Substitutions in a helical minibinder against a bacterial DUF3168 domain-containing protein

The binder covers a stretch of β-strands on the DUF3168 domain-containing protein, together with neighboring loops and short helical segments. This surface mixes aromatic and aliphatic side chains with polar and charged ones.

Target sequence: MQNFEKGVIQALKDVSINTQKYFGEFADPQKLDIDLNKTPIVFLDYTGSAPIGRIKENHEFYLYIAHLSYSNNETNRSNKHYELYDLFSDIKKALNLKSFDNSEPIKWEKKQKIFDAVTQKGYLTVFTQVFTAEI

Starting binder sequence: HRRRRRRRRRRRALRRARREARALLRRFRRVSRRLSPENRERFERAFEKVVLNYAILLARENRAPGGPSRRSERTKRRLLEQMREIIDEARSQ

A model of the two together, with the target as the first chain:
């Protein structure tokens, strides 16, 4: 599992998407040392598995995708939509139907917006993207 | 029928959690306008970090089949309190 996750993270880094493993610590927000200036940023979270038969399991992963659109700059207004859509497209292109550490090809699942808000730097959105892999 | 009620409660809870953070963001924006450029940068960085951590927590909670845990609720409350503390400290500048 560790090598699979490293492969996924590296695939996103190879296309210049800031990506790290989500360690699941909620008690101390300083352990998620993230900065809006470094968006977009992606976190990979392993959420569980289910048996497919006697040998294989279908493993479920979440990507938490944080994106900042600079709404106060005219040069960025028309590009906000395209940058976000391009981000989603680039993530899918890098991972969907790919194999890591001898897995079956990744299966692309549901995406959902979880949070959005106007901040001092622009419009922040956070999405989840689910994918699965048989291993 | 039981799954539909659970989904509705989850969506309402998520909307409430978003509103709380958005309200604090609005308050912070009003307070930050009065800060010196140096203080504004410092407080903005601190506040934005807490907001983003809160947003990631909401994303993780939304996947949980049984809903938020007691630990998750405590962390969420702590992050909101940190936002309030940053606002209060900025006001005292």
């Amino acid at each position: 599992m560790q090598n699979f996750e490293k492969g996924v993270i590296q695939a996103l880094k190879d296309v210049s998407i800031n990506t790290q493993k989500y360690f699941g610590e909620f008690a101390d927000p300083q352990k998620l040392d993230i900065d809006l200036n470094k968006t977009p940023i992606v976190f990979l979270d392993y959420t569980g598995s289910a048996p497919i038969g006697r040998i294989k399991e279908n493993h479920e992963f979440y990507l938490y995708i944080a994106h900042l659109s600079y709404s106060n700059n005219e040069t960025n207004r028309s590009n906000k939509h395209y940058e976000l859509y391009d981000l989603f497209s680039d993530i899918k292109k890098a991972l969907n139907l790919k194999s890591f550490d001898n897995s079956e090809p990744i299966k692309w699942e549901k995406k959902q917006k979880i949070f959005d808000a106007v901040t001092q730097k622009g419009y922040l959105t956070v999405f989840t993207q689910v994918f699965t892999a048989e291993i | 029928h039981r799954r539909r009620r659970r989904r509705r409660r989850r969506r309402r809870a998520l909307r409430r959690a978003r509103r709380e953070a958005r309200a604090l963001l609005r308050r912070f924006r009003r307070v930050s306008r009065r800060l010196s450029p140096e203080n504004r940068e410092r407080f903005e960085r601190a506040f934005e970090k807490v907001v983003l951590n809160y947003a990631i927590l909401l994303a993780r909670e939304n996947r949980a089949p049984g809903g938020p845990s007691r630990r998750s609720e405590r962390t969420k409350r702590r992050l909101l309190e940190q936002m309030r503390e940053i606002i209060d400290e900025a006001r005292s500048q």

All structures here are computed, and every statement about binding is a prediction from the modeled interface, not a measurement. Each design is made from, and compared with, the parent sequence, meaning the best design up to that point. Substitutions are always in the binder, and target residues are identified as such.

1. R22K/L25E/K49L is predicted to bind much more weakly than the starting sequence. In helix 1 of the parent, R22 forms a salt bridge and a backbone hydrogen bond with target D116, and L25 rests on target T119; in helix 2, K49 meets target Q30. The variant has no reliable placement on the target, so its contacts are unknown and no single substitution can be blamed.

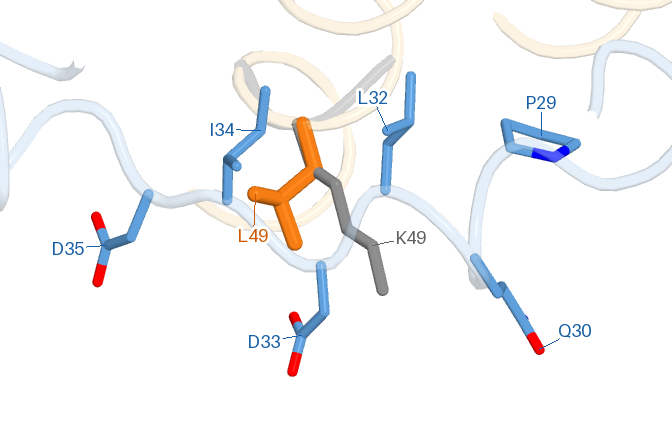
K49L overlaid on the parent pose near target Q30, L32 and D33, with the old side chain gray, the new one orange and target residues blue. The close-ups each come from a single predicted structure, whose polar contacts are dashed; some don't hold up in repeat predictions, and the text doesn't count them.

2. F28L/K49N/R60W/R63A gives much weaker predicted binding. The parent's R60 and R63 both pair with target D45 while lying against tyrosines, including target Y64. The model cannot position the variant with confidence. Removing both positive charges plausibly leaves the aspartate without a partner, although the changes near target Q120 and Q30 may also contribute.

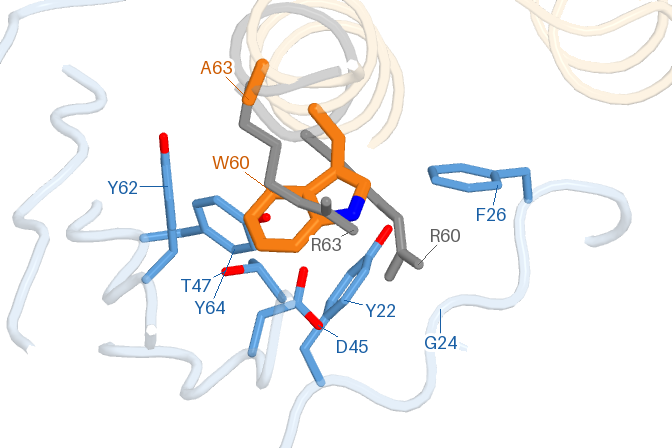
R60W and R63A overlaid on the parent pose beside target Y22, D45, Y62 and Y64.

3. With E44D/E48K/A55T, the binder is predicted to bind much more weakly, and no dependable complex emerges. E48K puts a positive charge where the parent forms a salt bridge with target K121. A55T adds a branched, polar side chain where alanine fits against target F115 and V126. Repulsion and crowding are both possible causes.

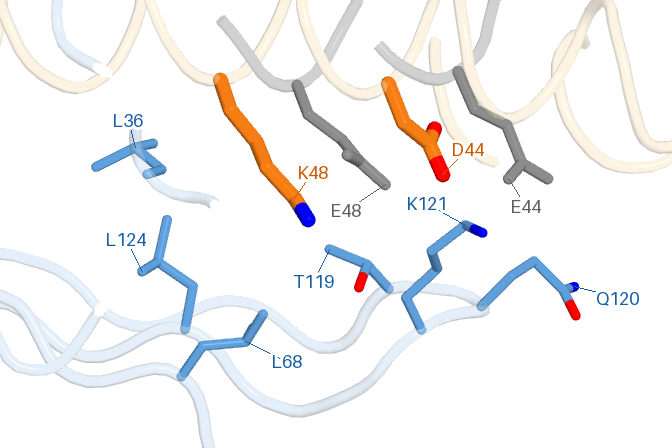
E48K and E44D with target L36, T119, Q120 and K121.

4. N53W/A59V/R60H is predicted to bind more weakly. W53 still lies against target P29 and L32 but lacks the asparagine's hydrogen bond to the P29 backbone. H60 keeps only target Y22, giving up the salt bridge to target D45. V59 extends to target V126 and T128, while nearby binder N62 loses its hydrogen bond to target Q112. The added packing apparently does not repay these losses.

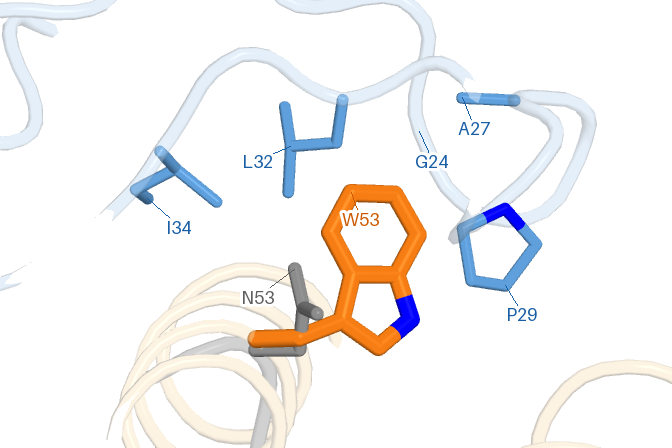
N53W beside target A27, P29 and L32.

5. Predicted binding is much weaker for R18Y/L52R/L57F, which finds no well-defined binding mode. In the parent, L52 sits among target I34, L36 and L124, a nonpolar setting likely to disfavor arginine. Replacing R18 may also cost its hydrogen bond to the backbone of target I114. L57 has no consistent contact to lose.

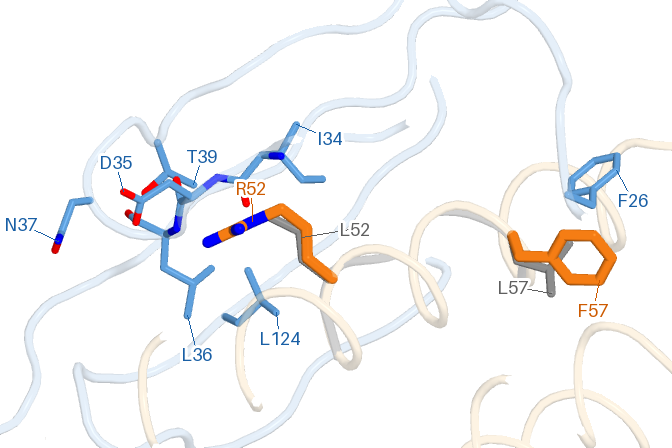
L52R and L57F overlaid on the parent pose near target F26, I34, L36 and L124.

6. The design R18E/L25D/R60E/R63L is expected to bind much more weakly. Its placement is uncertain, but the parent structure suggests a reason: both arginines that pair with target D45 are gone, and one becomes a like-charged glutamate. Aspartate at position 25 is also a poor helix former and a poor substitute for leucine against target T119.

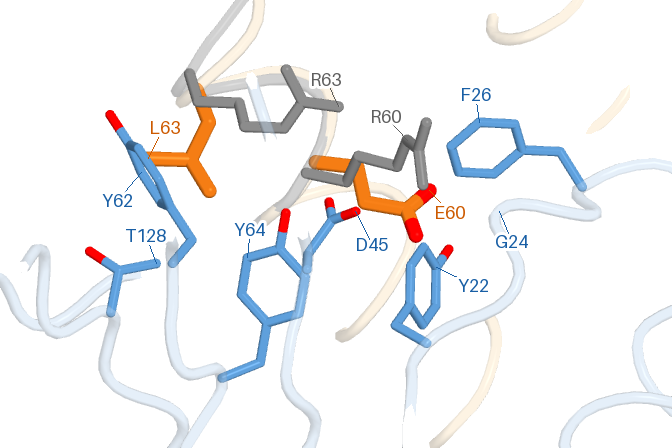
R60E and R63L overlaid on the parent pose near target Y22, D45, Y62 and Y64.

7. R29T/N39Q/R45E/R60V is predicted to bind more tightly and becomes the parent sequence. V60 gives up the salt bridge to target D45, which R63 still supplies, and nestles among target Y22, F26 and Y64. A compact nonpolar side chain may suit these rings, although its effect is not isolated. T29 only grazes target Q120, Q39 makes no lasting contact, and E45 lies near the like-charged target D35. Binder E48 exchanges its salt bridge with target K121 for a hydrogen bond to the backbone of target Q120.

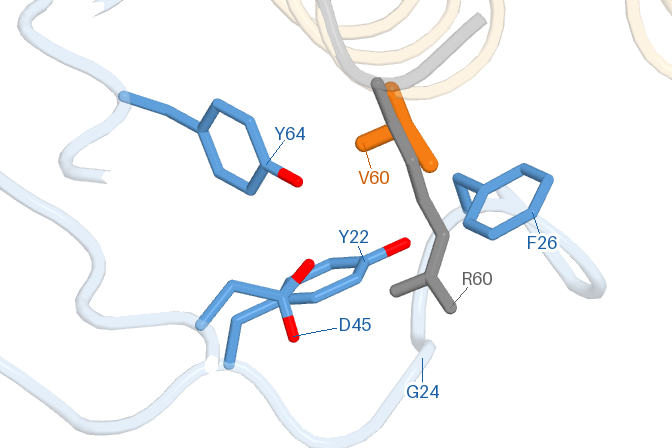
R60V among target Y22, F26, D45 and Y64.

8. I56W/V60P/R63L is predicted to bind much more weakly than the new parent, and cannot be placed reliably. Tryptophan may be too large where I56 meets target F43, proline tends to break a helix, and leucine cannot reproduce the polar bonds from R63 to target D45 and Y64.

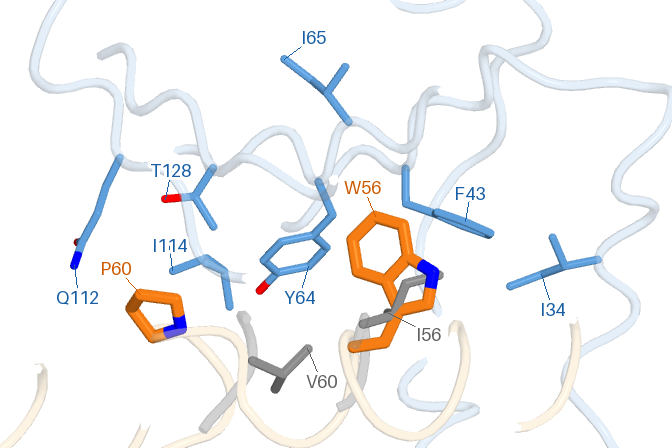
I56W and V60P overlaid on the parent pose near target I34, F43 and Y64.

9. For R22Y/L25Y/E45M/T75Y, the prediction is weaker binding. New packing appears between Y22 and target F115, Y25 and target A117, M45 and target L36, and Y75 and target F26. However, position 22 loses its salt bridge to target D116, though it still hydrogen-bonds there, and binder E48 loses its contacts with target L36 and the Q120 backbone. The new side chains may displace useful interactions.

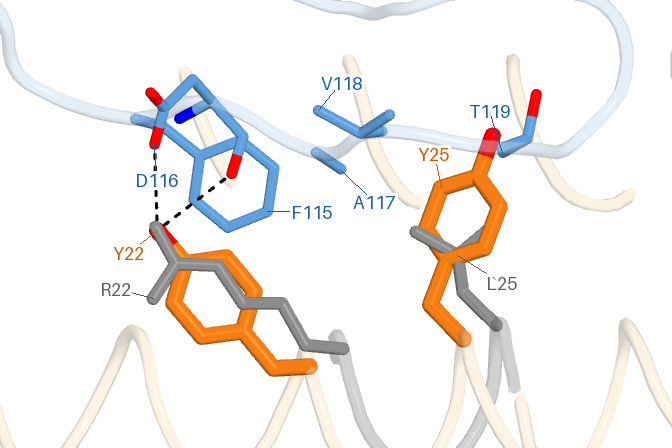
L25Y and R22Y along target F115, D116, A117 and T119.

10. F28Y/E45P/I56Y/L58I greatly weakens predicted binding, leaving no trustworthy model of the complex. Proline may disturb helix 2, and tyrosine brings bulk and a hydroxyl to the site where I56 contacts target F43. F28 and L58 make only glancing contacts in the parent.

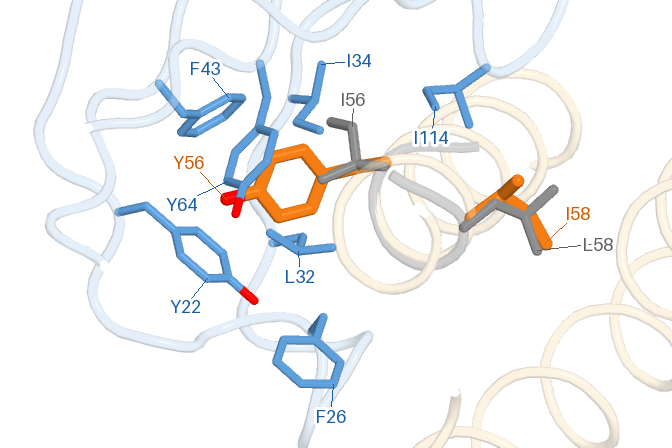
I56Y and L58I overlaid on the parent pose near target F26, F43, Y64 and I114.

11. A55L/I56L/L79I is predicted to bind much more weakly. In the parent, A55 faces target F115 and V126, I56 meets target F43, and L79 in helix 3 touches target P29. All remain nonpolar, yet the variant has no settled pose, which points to shape. A55L adds the most volume and is a plausible, unproven cause.

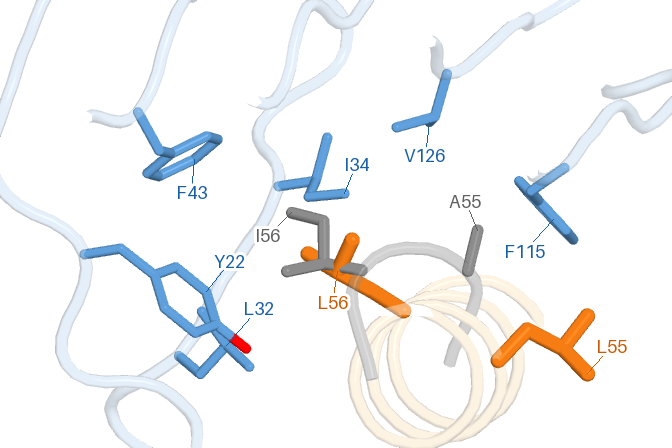
I56L and A55L with target I34, F43, F115 and V126.

12. Much weaker binding is predicted for A21P/L25Y/E44F. P21 retains the alanine's contact with target F115, Y25 adds target A117, and F44 adds target K121. Binder E48 loses its hydrogen bond to the target Q120 backbone, and L57 leaves target F26. These contacts do not readily explain so large a decline; strain from proline in helix 1 may contribute.

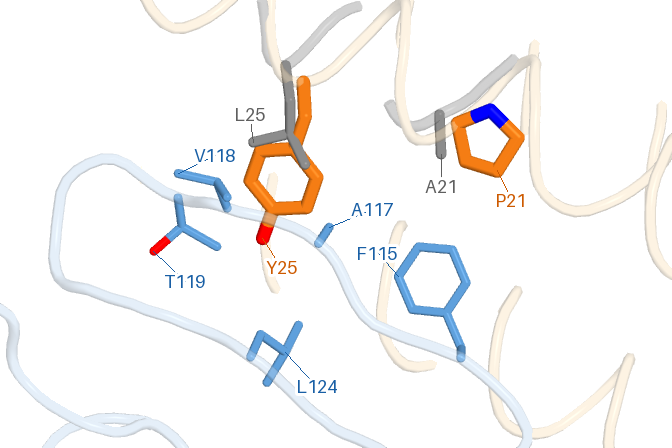
L25Y and A21P beside target F115, A117 and T119.

13. R22N/E44N/E48V is predicted to bind more tightly, and all three substitutions are carried forward. V48 loses the glutamate's hydrogen bond but keeps its packing against target L36, T119 and K121, possibly at a lower cost in shedding water. N44 contacts target K121 as well as Q120. N22 only brushes target D116, so the earlier salt bridge appears dispensable. Elsewhere, binder K49 gains target L36, and T75 hydrogen-bonds to the backbone of target A27.

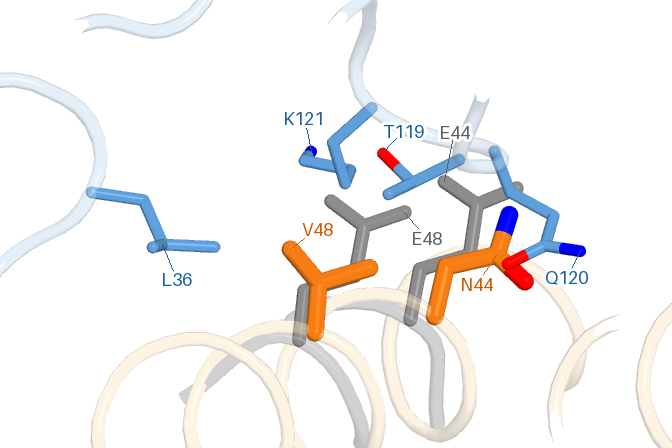
E48V and E44N against target L36, T119, Q120 and K121.

14. The design E41Q/F47Y/N53S/R71M is expected to bind much more weakly, and its position on the target is unresolved. E41Q removes a charge that pairs with target K121, N53S shortens a side chain touching target L32, and R71M alters one touching target A27. F47 has no steady target contact, so any effect there may be indirect.

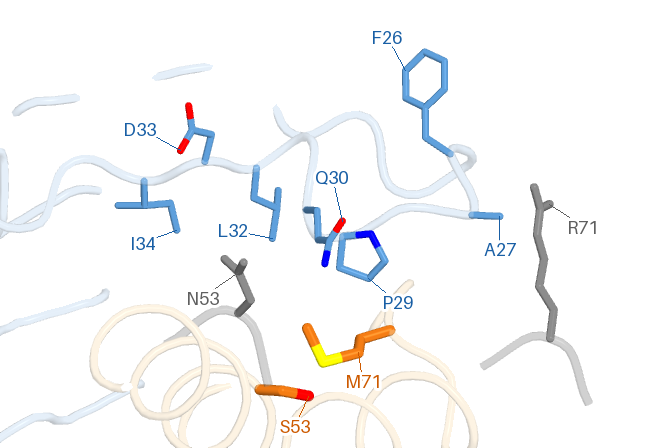
N53S and R71M overlaid on the parent pose near target A27, P29 and L32.

15. With E45D/A55T/A59V, predicted binding is much weaker. D45 of the binder preserves a salt bridge to target K121. T55 keeps target F115 but loses V126, while V59 adds target T128. Binder A21, N44 and V48 lose contact with target F115, Q120 and T119, respectively. Enlarging the two alanines may hold the binder away from the strands.

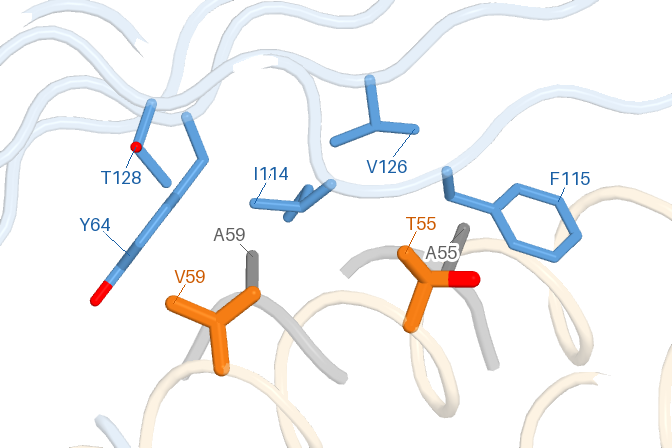
A59V and A55T facing target Y64, I114, F115, V126 and T128.

16. T29R/N44E/V48E/V60R, which restores four starting residues, is predicted to bind much more weakly. E48 and R60 regain salt bridges to target K121 and D45. In exchange, the hydrogen bond from T29 to target Q120 disappears, position 48 leaves target T119, and position 60 leaves target Y64. Binder E41 and K49 also lose salt bridges to target K121 and D33. As a group, the shorter, uncharged residues appear to fit better.

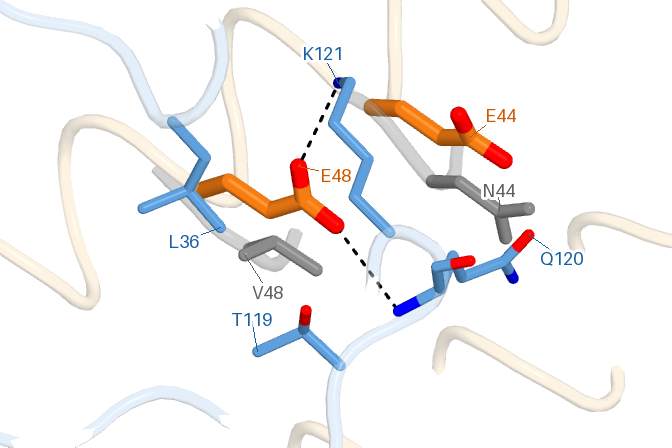
V48E and N44E near target L36, T119, Q120 and K121.

17. L14I/R18H/A55V yields much weaker predicted binding. H18 keeps the arginine's contacts with target I114 and F115, and I14 loses only a marginal contact. V55 adds target I114, but binder N44, V48 and K49 lose their interactions with target Q120, K121 and D33, respectively. As in design 15, extra volume at position 55 may shift the rest of helix 2.

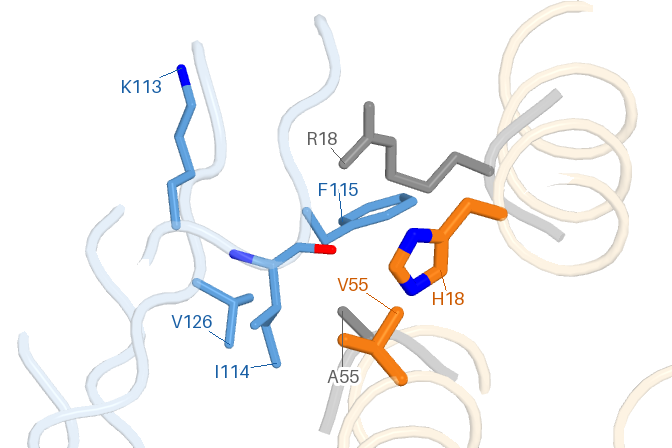
A55V and R18H beside target I114, F115 and V126.

18. R18Q/L25V/I56L is predicted to bind more tightly and replaces the parent sequence. Q18 preserves the hydrogen bond to the target I114 backbone and the contact with target F115. V25 reaches target A117 as well as T119, and L56 contacts target F26 and V126 in place of L32 and I34. Binder N22 gains a hydrogen bond to the target D116 backbone and V60 regains target F26, while R71 leaves target A27. Since I56L is tolerated here, the decline in design 11 more likely involves its companion substitutions.

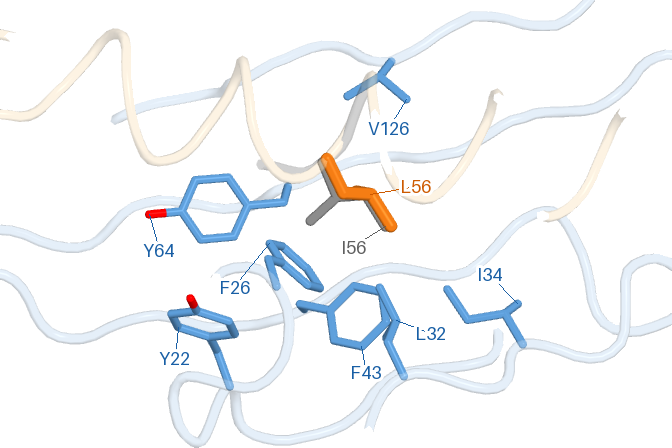
I56L among target F26, L32, I34, F43 and V126.

Design 18 is the best overall. It is predicted to bind much more tightly than the starting sequence, and its interface is modeled with confidence. It carries R18Q/R22N/L25V/R29T/N39Q/E44N/R45E/E48V/I56L/R60V.

Final binder sequence: HRRRRRRRRRRRALRRAQREANALVRRFTRVSRRLSPEQRERFNEAFVKVVLNYALLLAVENRAPGGPSRRSERTKRRLLEQMREIIDEARSQ

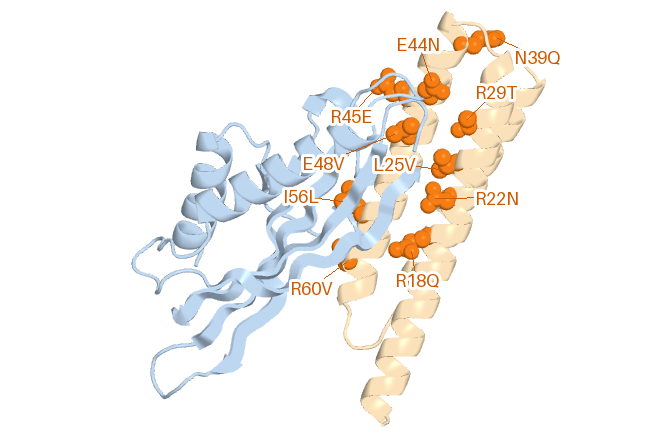
The final complex, with the target pale blue, the binder pale orange and side chains that differ from the start as orange spheres.

The predictions favor a closely fitting nonpolar face on helix 2, although substitutions always come in groups and preferences at single positions remain inferences. V48, V51 and L52 together cover target I34, L36, F115 and L124, while L56 and V60 meet the aromatic patch around target F26. Alanine is favored at positions 55 and 59, directly against the strands: every design that enlarges either is predicted to bind more weakly.

Around this face, the favored designs keep R63 paired with target D45 and Y64, N62 bonded to target Q112, and lysine at position 49 near target D33. On helix 1, neutral amides at 18 and 22 suffice to hydrogen-bond to the target backbone, with compact A21 and V25 providing packing. Small polar residues at 29 and 44 suit target Q120, and T75 and L79 of helix 3 rest on target P29.

The predictions disfavor designs with proline in the contacting helices, large aromatics at 56, tyrosine or acidic residues at 25, positive charge at 48 or 52, or a replacement for R63. Added contacts and salt bridges do not by themselves improve predicted binding, particularly when existing interactions are lost in exchange.